Designing a nanobody against a bacterial lipocalin-like protein

The target is a bacterial lipocalin-like domain-containing protein, or possibly one domain of it: MEHLVQTKIKPFVGKWSILEMEAWDREYVNMEVPGYFSFNKDGRGSFQFGLVRGEMDCRLENVGGKARIEFSWEGQDELDPVNGRGWAVIEDEELRGRIFLHLGDDSGFRATRS

The starting binder is a nanobody (VHH) of 121 residues: QVQLVETGGGLVQPGGSLRLSCTASGFTISGHSMHWVRQAPGKGLEWLSGIIVEDDKTFYADSVKGRFTISRDNAKNTLYLQMNSLQPDDTAVYFCAKPRRAFGPRGFDYWGQGTQVTVSS

Predicted complex (target, then binder):
């Protein structure tokens, strides 16, 4: 189980710099730090865009024959505790997916390896 | 009832300055991050600046950094945007915004009608 998870997650592992998000402009995404998604080998990860930051709990799925990383997350929008979910695939060497805030906004995103 | 009212816009020559004000009622601005956004003719919303609760730390979009200064006066419940070195590309309707929980600038809980800034060359 652990060996298979580590092997399948390897293409996602590392830090991905956000290129664009649908719901927020680039300047906001990079407001505090350069926006990013980061995935670890152990299936955890973190992200930040604007004032939204979180820790991810990741799982792998096969959707239409393609590996898809899916995650739940918890964190903060500035000082407010928030949580949500999301998913991403690798396409054309970019990380592409969608992140959802529980009872809030959602947005597509694209990112490139840092 | 939450309300935000922007004032201070107008017509200015390139290189000029304006100070925008945003007076809030129905909530206390010191307890929230507050932001300025703008919308140029025919374009979407552009985030410009934010001031956050933690030590009133401020942030700016690259396009306005060094020219614009966000501040607030908690006693007057009023947010300000000092705009210097204005250029024609700064022509837009300017809005202050209180963010809704768990969102970026496009997902505002409340915003006013805006104030028009026109930089004419």
């Amino acid at each position: 189980m652990e060996h298979l998870v580590q092997t399948k997650i390897k293409p996602f592992v590392g830090k991905w710099s956000i290129l664009e998000m649908e719901a927020w402009d680039r300047e906001y995404v990079n407001m505090e730090v350069p926006g990013y998604f980061s995935f670890n080998k152990d299936g955890r990860g973190s992200f930040q865009f604007g004032l939204v930051r979180g820790e991810m709990d990741c799982r792998l799925e096969n959707v239409g024959g393609k590996a898809r990383i899916e995650f739940s997350w918890e964190g903060q929008d500035e000082l407010d505790p928030v949580n949500g979910r999301g998913w991403a695939v690798i396409e054309d060497e970019e990380l592409r997916g969608r992140i959802f805030l529980h009872l809030g906004d959602d947005s597509g995103f694209r990112a490139t390896r840092s | 009832q939450v309300q935000l009212v922007e004032t201070g816009g107008g017509l200015v020559q390139p290189g000029g300055s304006l100070r925008l004000s945003c007076t809030a009622s129905g909530f206390t601005i010191s307890g929230h991050s507050m932001h300025w956004v703008r919308q140029a003719p025919g374009k979407g919303l552009e985030w410009l600046s934010g001031i956050i609760v933690e030590d009133d730390k401020t942030f700016y979009a690259d396009s306005v950094k060094g020219r614009f200064t966000i501040s607030r006066d908690n006693a007057k419940n009023t947010l300000y945007l000092q705009m210097n070195s204005l250029q024609p590309d700064d022509t837009a309707v300017y809005f202050c915004a209180k963010p809704r929980r768990a969102f970026g600038p496009r997902g505002f809980d409340y915003w006013g009608q805006g104030t028009q800034v026109t930089v004419s060359s």

The site is made largely of loops and is rich in acids. Target residues D25, E27, E32, D77, E78, D80 and D105 share it with the more hydrophobic Y28, M31, L51, L79 and V82. At the start, the binder's framework residue W47 lies against target E27, Y28 and M31 and makes a backbone hydrogen bond to D25. Binder H35 and F59 also meet target M31, while CDR3 reaches target D77, D80 and D105.

Residues are numbered sequentially along each chain, with no antibody numbering scheme. Every structure and outcome here is computed, and none is measured. Each design is made from the best design so far and compared with it.

Design 1. How does A102Y affect the thermodynamic favourability of binding? Prediction: it is essentially unaffected. Alanine 102, in the binder's CDR3, makes a backbone hydrogen bond to target D77. Tyrosine gives that up and rests against target V82, while binder F103 picks up a contact with target L103. The gains and the loss may cancel, and the starting design stays.

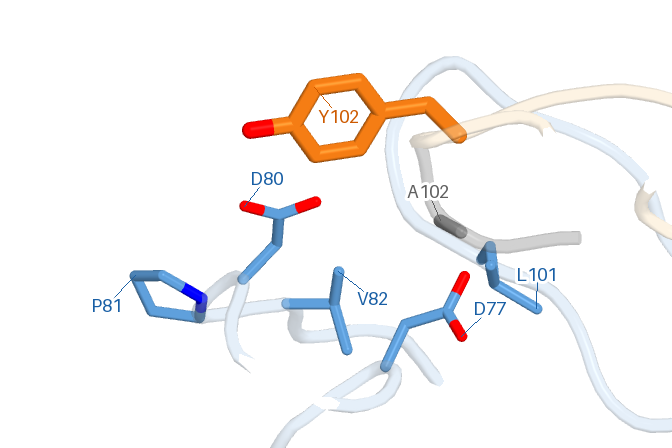
A102Y near target D77, D80 and V82, with the old side chain in gray, the new one in orange and target residues in blue. These views use one predicted model apiece and draw its polar contacts as dashes; the text follows the consensus of the predictions, so the two can differ.

Design 2. Is the R101I/A102G variant a stronger binder? Prediction: yes, stronger. In CDR3, arginine 101 lies against target D80, whereas isoleucine settles among target W24, V52, D77 and L101 and makes a backbone hydrogen bond to D77. Position 102 loses its own bond to D77 and, as glycine, only grazes target W24 and D105. A more flexible loop may let isoleucine reach this hydrophobic patch, though the two effects cannot be separated. Both changes are kept.

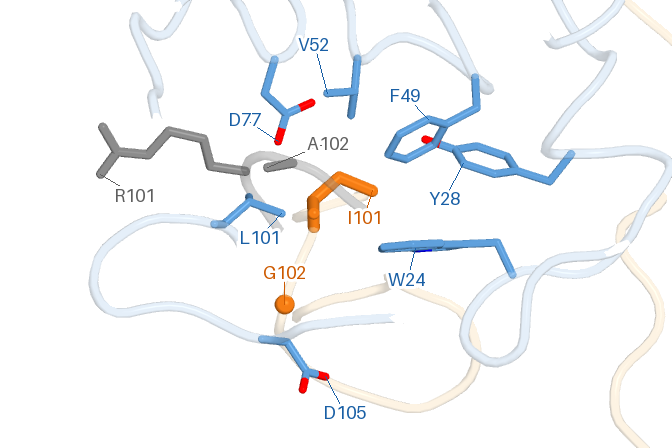
R101I/A102G near target W24, V52, D77 and L101, with the old binder laid onto the new pose.

Design 3. Would S33A outcompete the best design so far for the target? Prediction: yes, plausibly it would. Serine 33 in CDR1 hydrogen bonds to target E78 through both backbone and side chain. Alanine keeps the backbone bond and replaces the other with simple packing. Perhaps the hydroxyl's bond does not repay the cost of taking it out of water. S33A is carried forward.

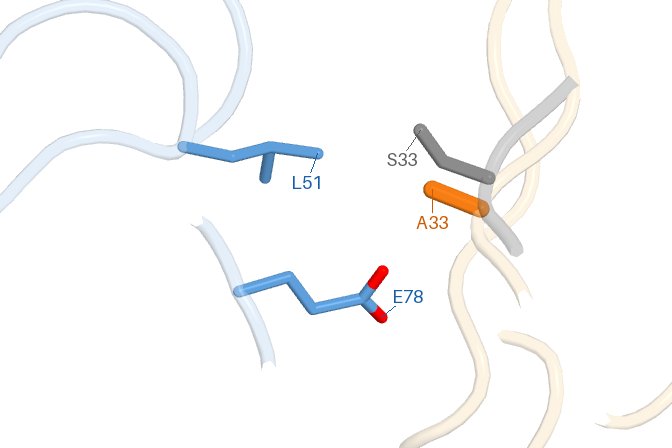
S33A beside target L51 and E78.

Design 4. What is the consequence of F103R for binding? Prediction: none. Phenylalanine 103 in CDR3 only brushes target D105, and arginine is similarly loose against target L101 and D105. No salt bridge forms, so the added positive charge seems to go unused. The binder keeps F103.

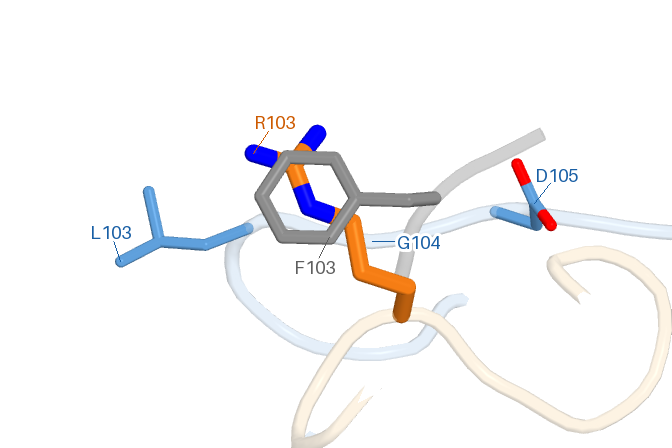
F103R beside target L103, G104 and D105.

Design 5. What does H35I do to the favourability of binding? Prediction: it goes down sharply. Histidine 35 in CDR1 sits against target M31. With isoleucine there, the binder cannot be placed reliably on the target, so there are no new contacts to interpret. A branched side chain may be a poor substitute for the flat, polar ring. H35 stays.

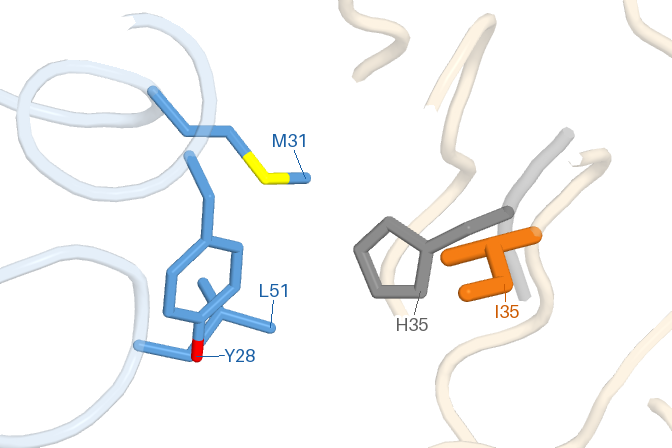
H35I with target Y28, M31 and L51.

Design 6. Does F103Y make a stronger binder? Prediction: no, it binds about as well. The added hydroxyl finds no lasting partner, and this CDR3 position loses its faint contact with target D105. Elsewhere, binder I52 gains packing against target E78, to no evident benefit. As with arginine, position 103 looks peripheral, and the change is not kept.

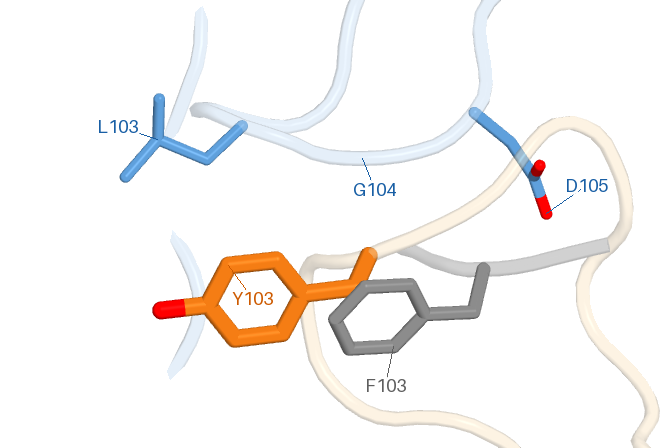
F103Y near target L103, G104 and D105.

Design 7. Would G107R beat the best design so far in a contest for the target? Prediction: no, plausibly it would lose. Glycine 107 in CDR3 has no stable target contact at this stage, while arginine lies against target D105 and forms a salt bridge with it. That looks attractive, so the contacts do not explain the result. The loop may need glycine's small size or backbone freedom. G107 remains.

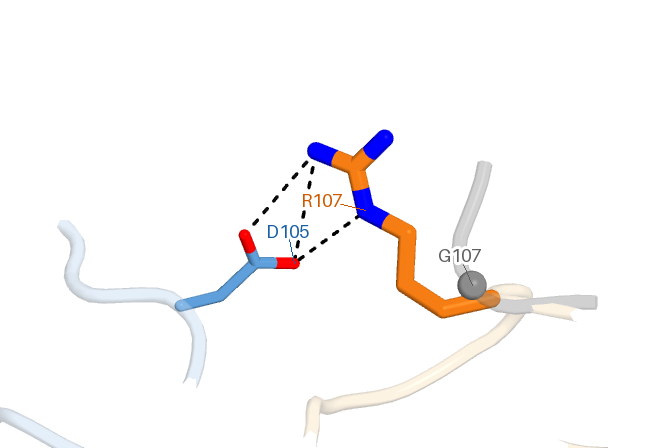
G107R and target D105, with the old binder laid onto the new pose.

Design 8. Which word describes the effect of V53R/F103H on binding? Prediction: decline, and a large one. Valine 53 in CDR2 packs against target E78 and L79 and makes a backbone hydrogen bond to E78. Arginine keeps the L79 contact and gains a salt bridge to target E32, but loses E78 and approaches the target's own R53, a like charge. In CDR3, histidine 103 touches and hydrogen bonds to target D105. The lost backbone bond and the repulsion may outweigh these gains, although neither change is tested alone. Both are dropped.

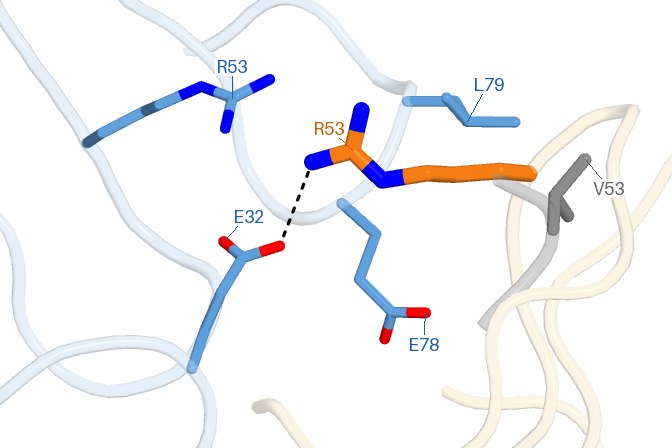
V53R among target E32, R53, E78 and L79.

Design 9. How does the favourability of binding respond to G107I? Prediction: it goes down. Where glycine has no lasting contact, isoleucine just skims target W24 and D105. A charged and a hydrophobic side chain have now both fared worse at this CDR3 position, which suggests that the trouble is bulk or lost flexibility. Glycine stays.

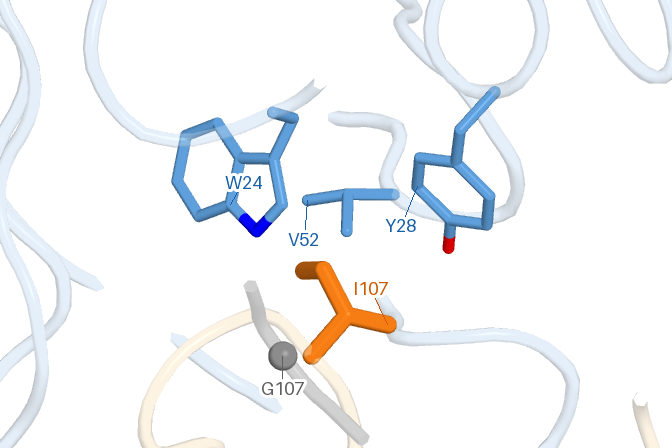
G107I with target W24, Y28 and V52.

Design 10. Is I52T/P99F a stronger binder? Prediction: yes, stronger. In CDR2, threonine 52 keeps isoleucine's contact with target L51 and adds E78. In CDR3, proline 99 has no regular partner, but phenylalanine reaches target W24, Y28, V52 and D77, a mostly hydrophobic group that should suit an aromatic ring. The pose shifts too. Binder H32 gains a hydrogen bond to target D80, and binder E54 gains a backbone hydrogen bond to target E78, bringing those two acids close. The benefit could come from either change or from the new seating, and the pair is carried forward.

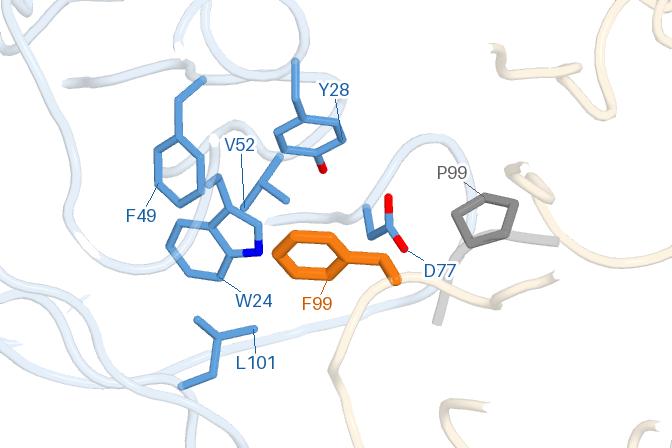
P99F among target W24, Y28, V52 and D77.

Design 11. Would Y110L outcompete the best design so far? Prediction: no, it would probably lose. Tyrosine 110 in CDR3 leans on target D105, and the shorter leucine does not maintain that contact. The bond from binder H32 to target D80 also disappears, so the ring may help steady the wider pose. Y110 is retained.

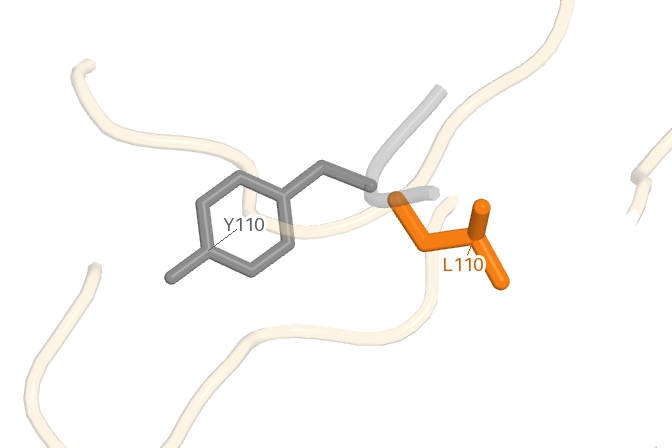
Y110L with the old binder laid onto the new pose and no target residue near enough to draw.

Design 12. What does K57R mean for binding? Prediction: improvement. Lysine 57 in CDR2 makes no consistent contact, whereas arginine forms a salt bridge with target E32. Both are positive, so the gain probably comes from arginine's reach and its broad guanidinium group, which pairs well with a carboxylate. K57R is kept.

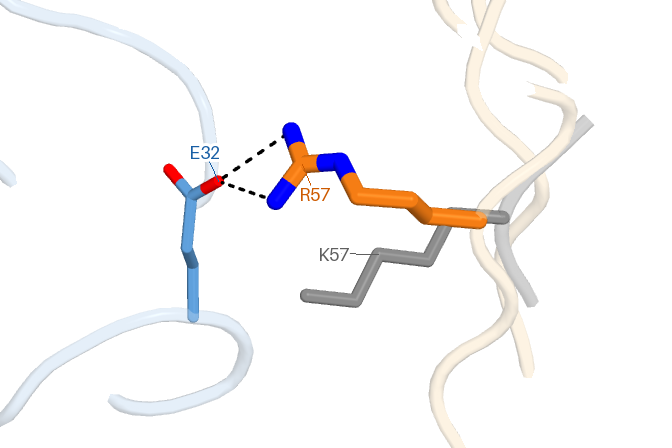
K57R beside target E32.

Design 13. How is the favourability of binding affected by T52E/F99E? Prediction: it falls a long way. In the best design so far, CDR2's T52 rests on target L51 and E78, and CDR3's F99 now only lightly touches target Y28 and D77. The variant has no dependable pose from which to read contacts. Adding two acids near acidic and hydrophobic target residues plausibly brings both repulsion and a cost for burying charge. Neither change is kept.

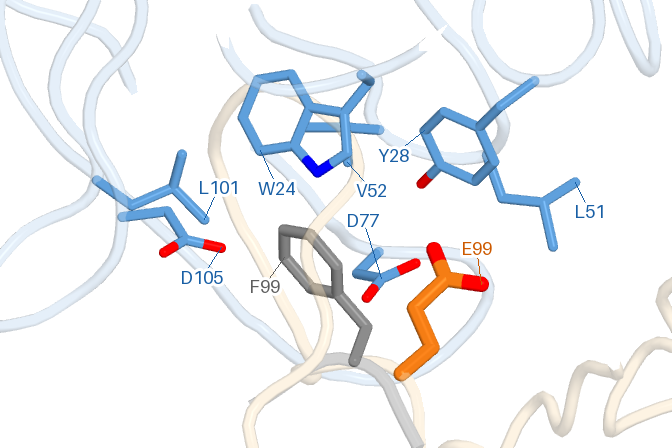
F99E near target W24, Y28 and D77, with the variant laid onto the earlier design's pose.

Design 14. Does the A33Y variant bind more strongly? Prediction: no, it is much weaker. Alanine 33 in CDR1 by now just brushes target L51 and E78. Tyrosine presses against both and against L79, and the binder moves. New bonds link binder H35, R100 and I101 to target E78, D80 and D77, respectively. However, binder H32 loses target D80, and binder T52 loses target L51 and E78. The ring seems too large for the earlier seating, and alanine stays.

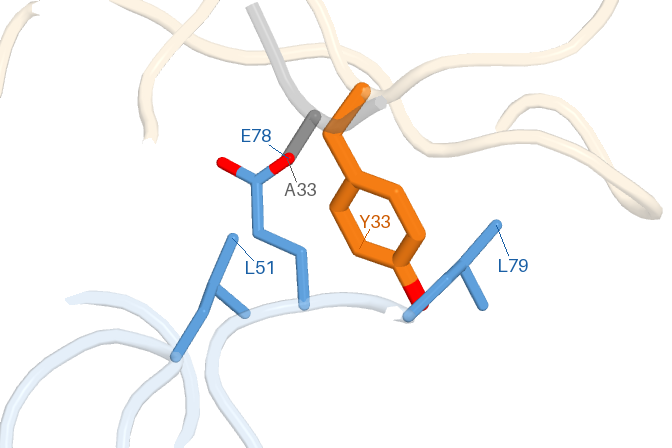
A33Y beside target L51, E78 and L79.

Design 15. Would T52I/F99P win the target from the best design so far? Prediction: no, plausibly it would lose by a wide margin. This reverses design 10 with R57 in place. Isoleucine 52 contacts target L51 and E78 as threonine does, but proline 99 gives up the light contacts with target Y28 and D77. Binder V53 gains packing on target E78 and binder E54 escapes that residue's charge, yet E54 loses target L79 and binder H32 loses target D80. T52 and F99 appear to matter partly through how they position their neighbours, and both remain.

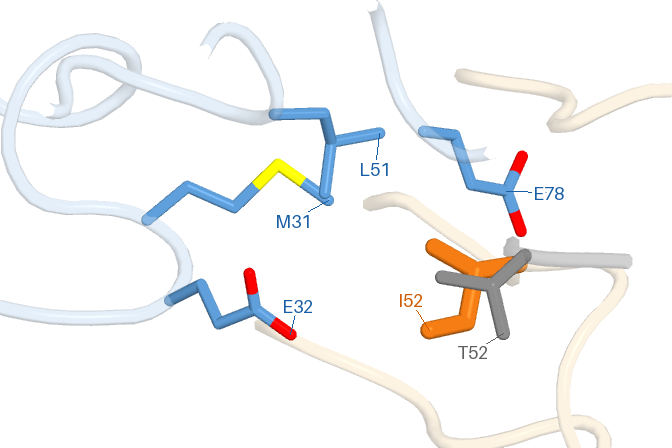
T52I with target M31, E32, L51 and E78.

Design 16. What verdict sums up V53N/P105Q for binding? Prediction: decline, a steep one. Asparagine 53 in CDR2 keeps valine's backbone bond to target E78 and its contact with L79. Position 105 in CDR3 has no stable target contact before or after, and binder E54 is no longer close to the charge of target E78. These contacts do not account for the drop. A polar amide against leucine could be costly, as could losing proline's rigidity. Both changes are discarded.

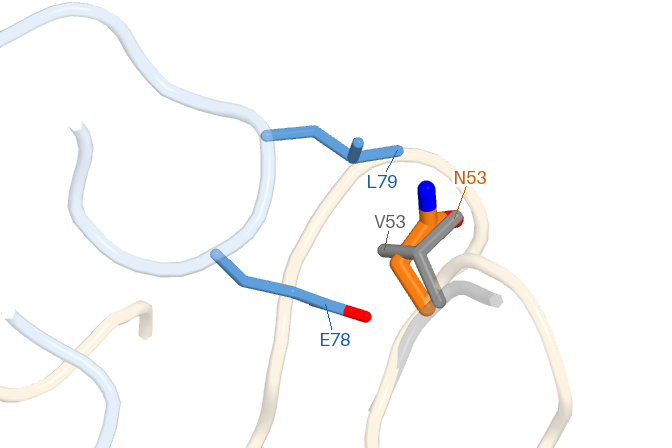
V53N beside target E78 and L79.

Design 17. What happens to the favourability of binding with E54I? Prediction: it stays about the same. Isoleucine at this CDR2 position preserves the backbone hydrogen bond to target E78 and the packing on L79, while removing a negative charge next to E78. That repulsion apparently costs little, or its relief is offset elsewhere. The binder keeps E54.

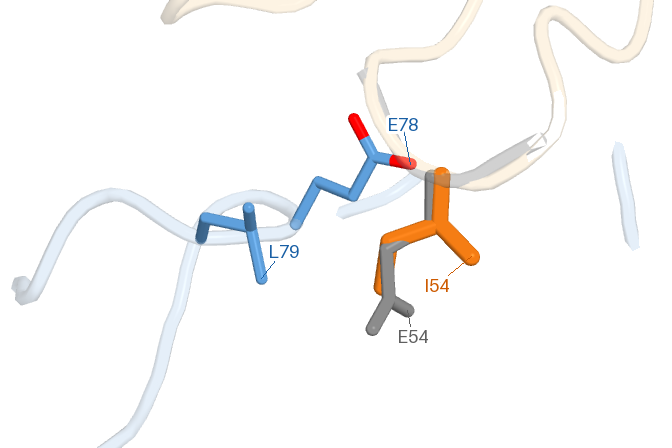
E54I next to target E78 and L79.

Design 18. Is G104K a stronger binder? Prediction: no, it binds about as well. Glycine 104 in CDR3 has no settled target contact, and lysine only grazes target D105 without forming a salt bridge. Binder I101 also loses its contact with target V82. The new charge probably stays mostly in water, and the change is not kept.

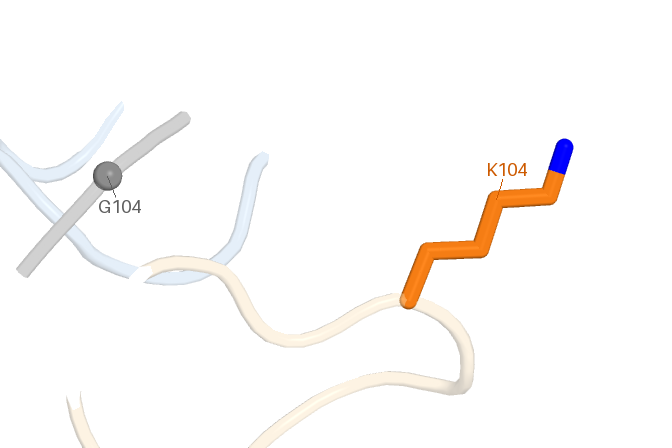
G104K with the old binder laid onto the new pose and no target residue close enough to show.

The best design overall is design 12, which carries S33A/I52T/K57R/P99F/R101I/A102G: QVQLVETGGGLVQPGGSLRLSCTASGFTISGHAMHWVRQAPGKGLEWLSGITVEDDRTFYADSVKGRFTISRDNAKNTLYLQMNSLQPDDTAVYFCAKFRIGFGPRGFDYWGQGTQVTVSS

It is predicted to bind far better than the starting nanobody, with moderate confidence in the modelled interface.

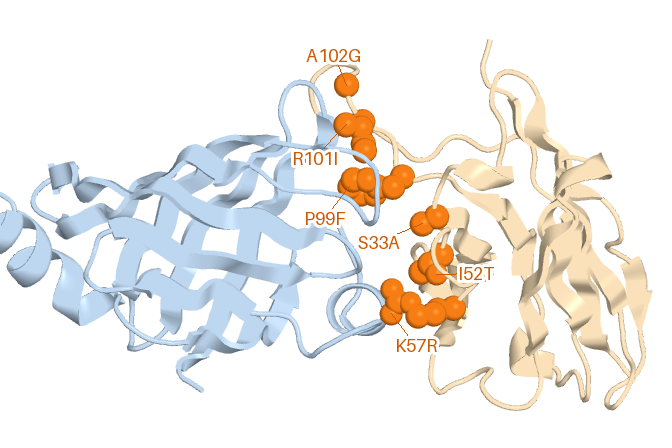
The whole final complex, with the target in pale blue, the binder in pale orange and side chains that differ from the start as orange spheres.

What does this target want from a binder? Around target E27, Y28, M31 and E32, the predictions favour a surface built from binder H35, W47 and F59, with A61 and D62 beside target E27. Of these, only H35 is tested, and isoleucine there is very costly. Arginine at binder position 57 adds a salt bridge to target E32 that lysine does not make.

Along the target loop from D77 to D80, the predictions favour backbone hydrogen bonds and compact side chains. Binder V53 and E54 make backbone bonds to target E78 and pack on L79, while binder H32 bonds to target D80. Alanine suits binder position 33, and position 54 accepts either glutamate or isoleucine. Two pairs of binder residues are favoured as pairs: T52 with an aromatic F99, and a hydrophobic I101 with G102. In the final model, I101 lies against target D77 and V82. CDR3 also does best keeping Y110 and G107, the latter ending up with a backbone hydrogen bond to target D105.

The predictions argue against bulk at binder positions 33 and 107 and against acids at 52 and 99 together. They also suggest caution with polar replacements for V53, although both examples come with a second change. Finally, an acidic site does not reward positive charge everywhere: it brings no predicted gain at binder positions 103 and 104, and at 107 the design fares worse even with a new salt bridge.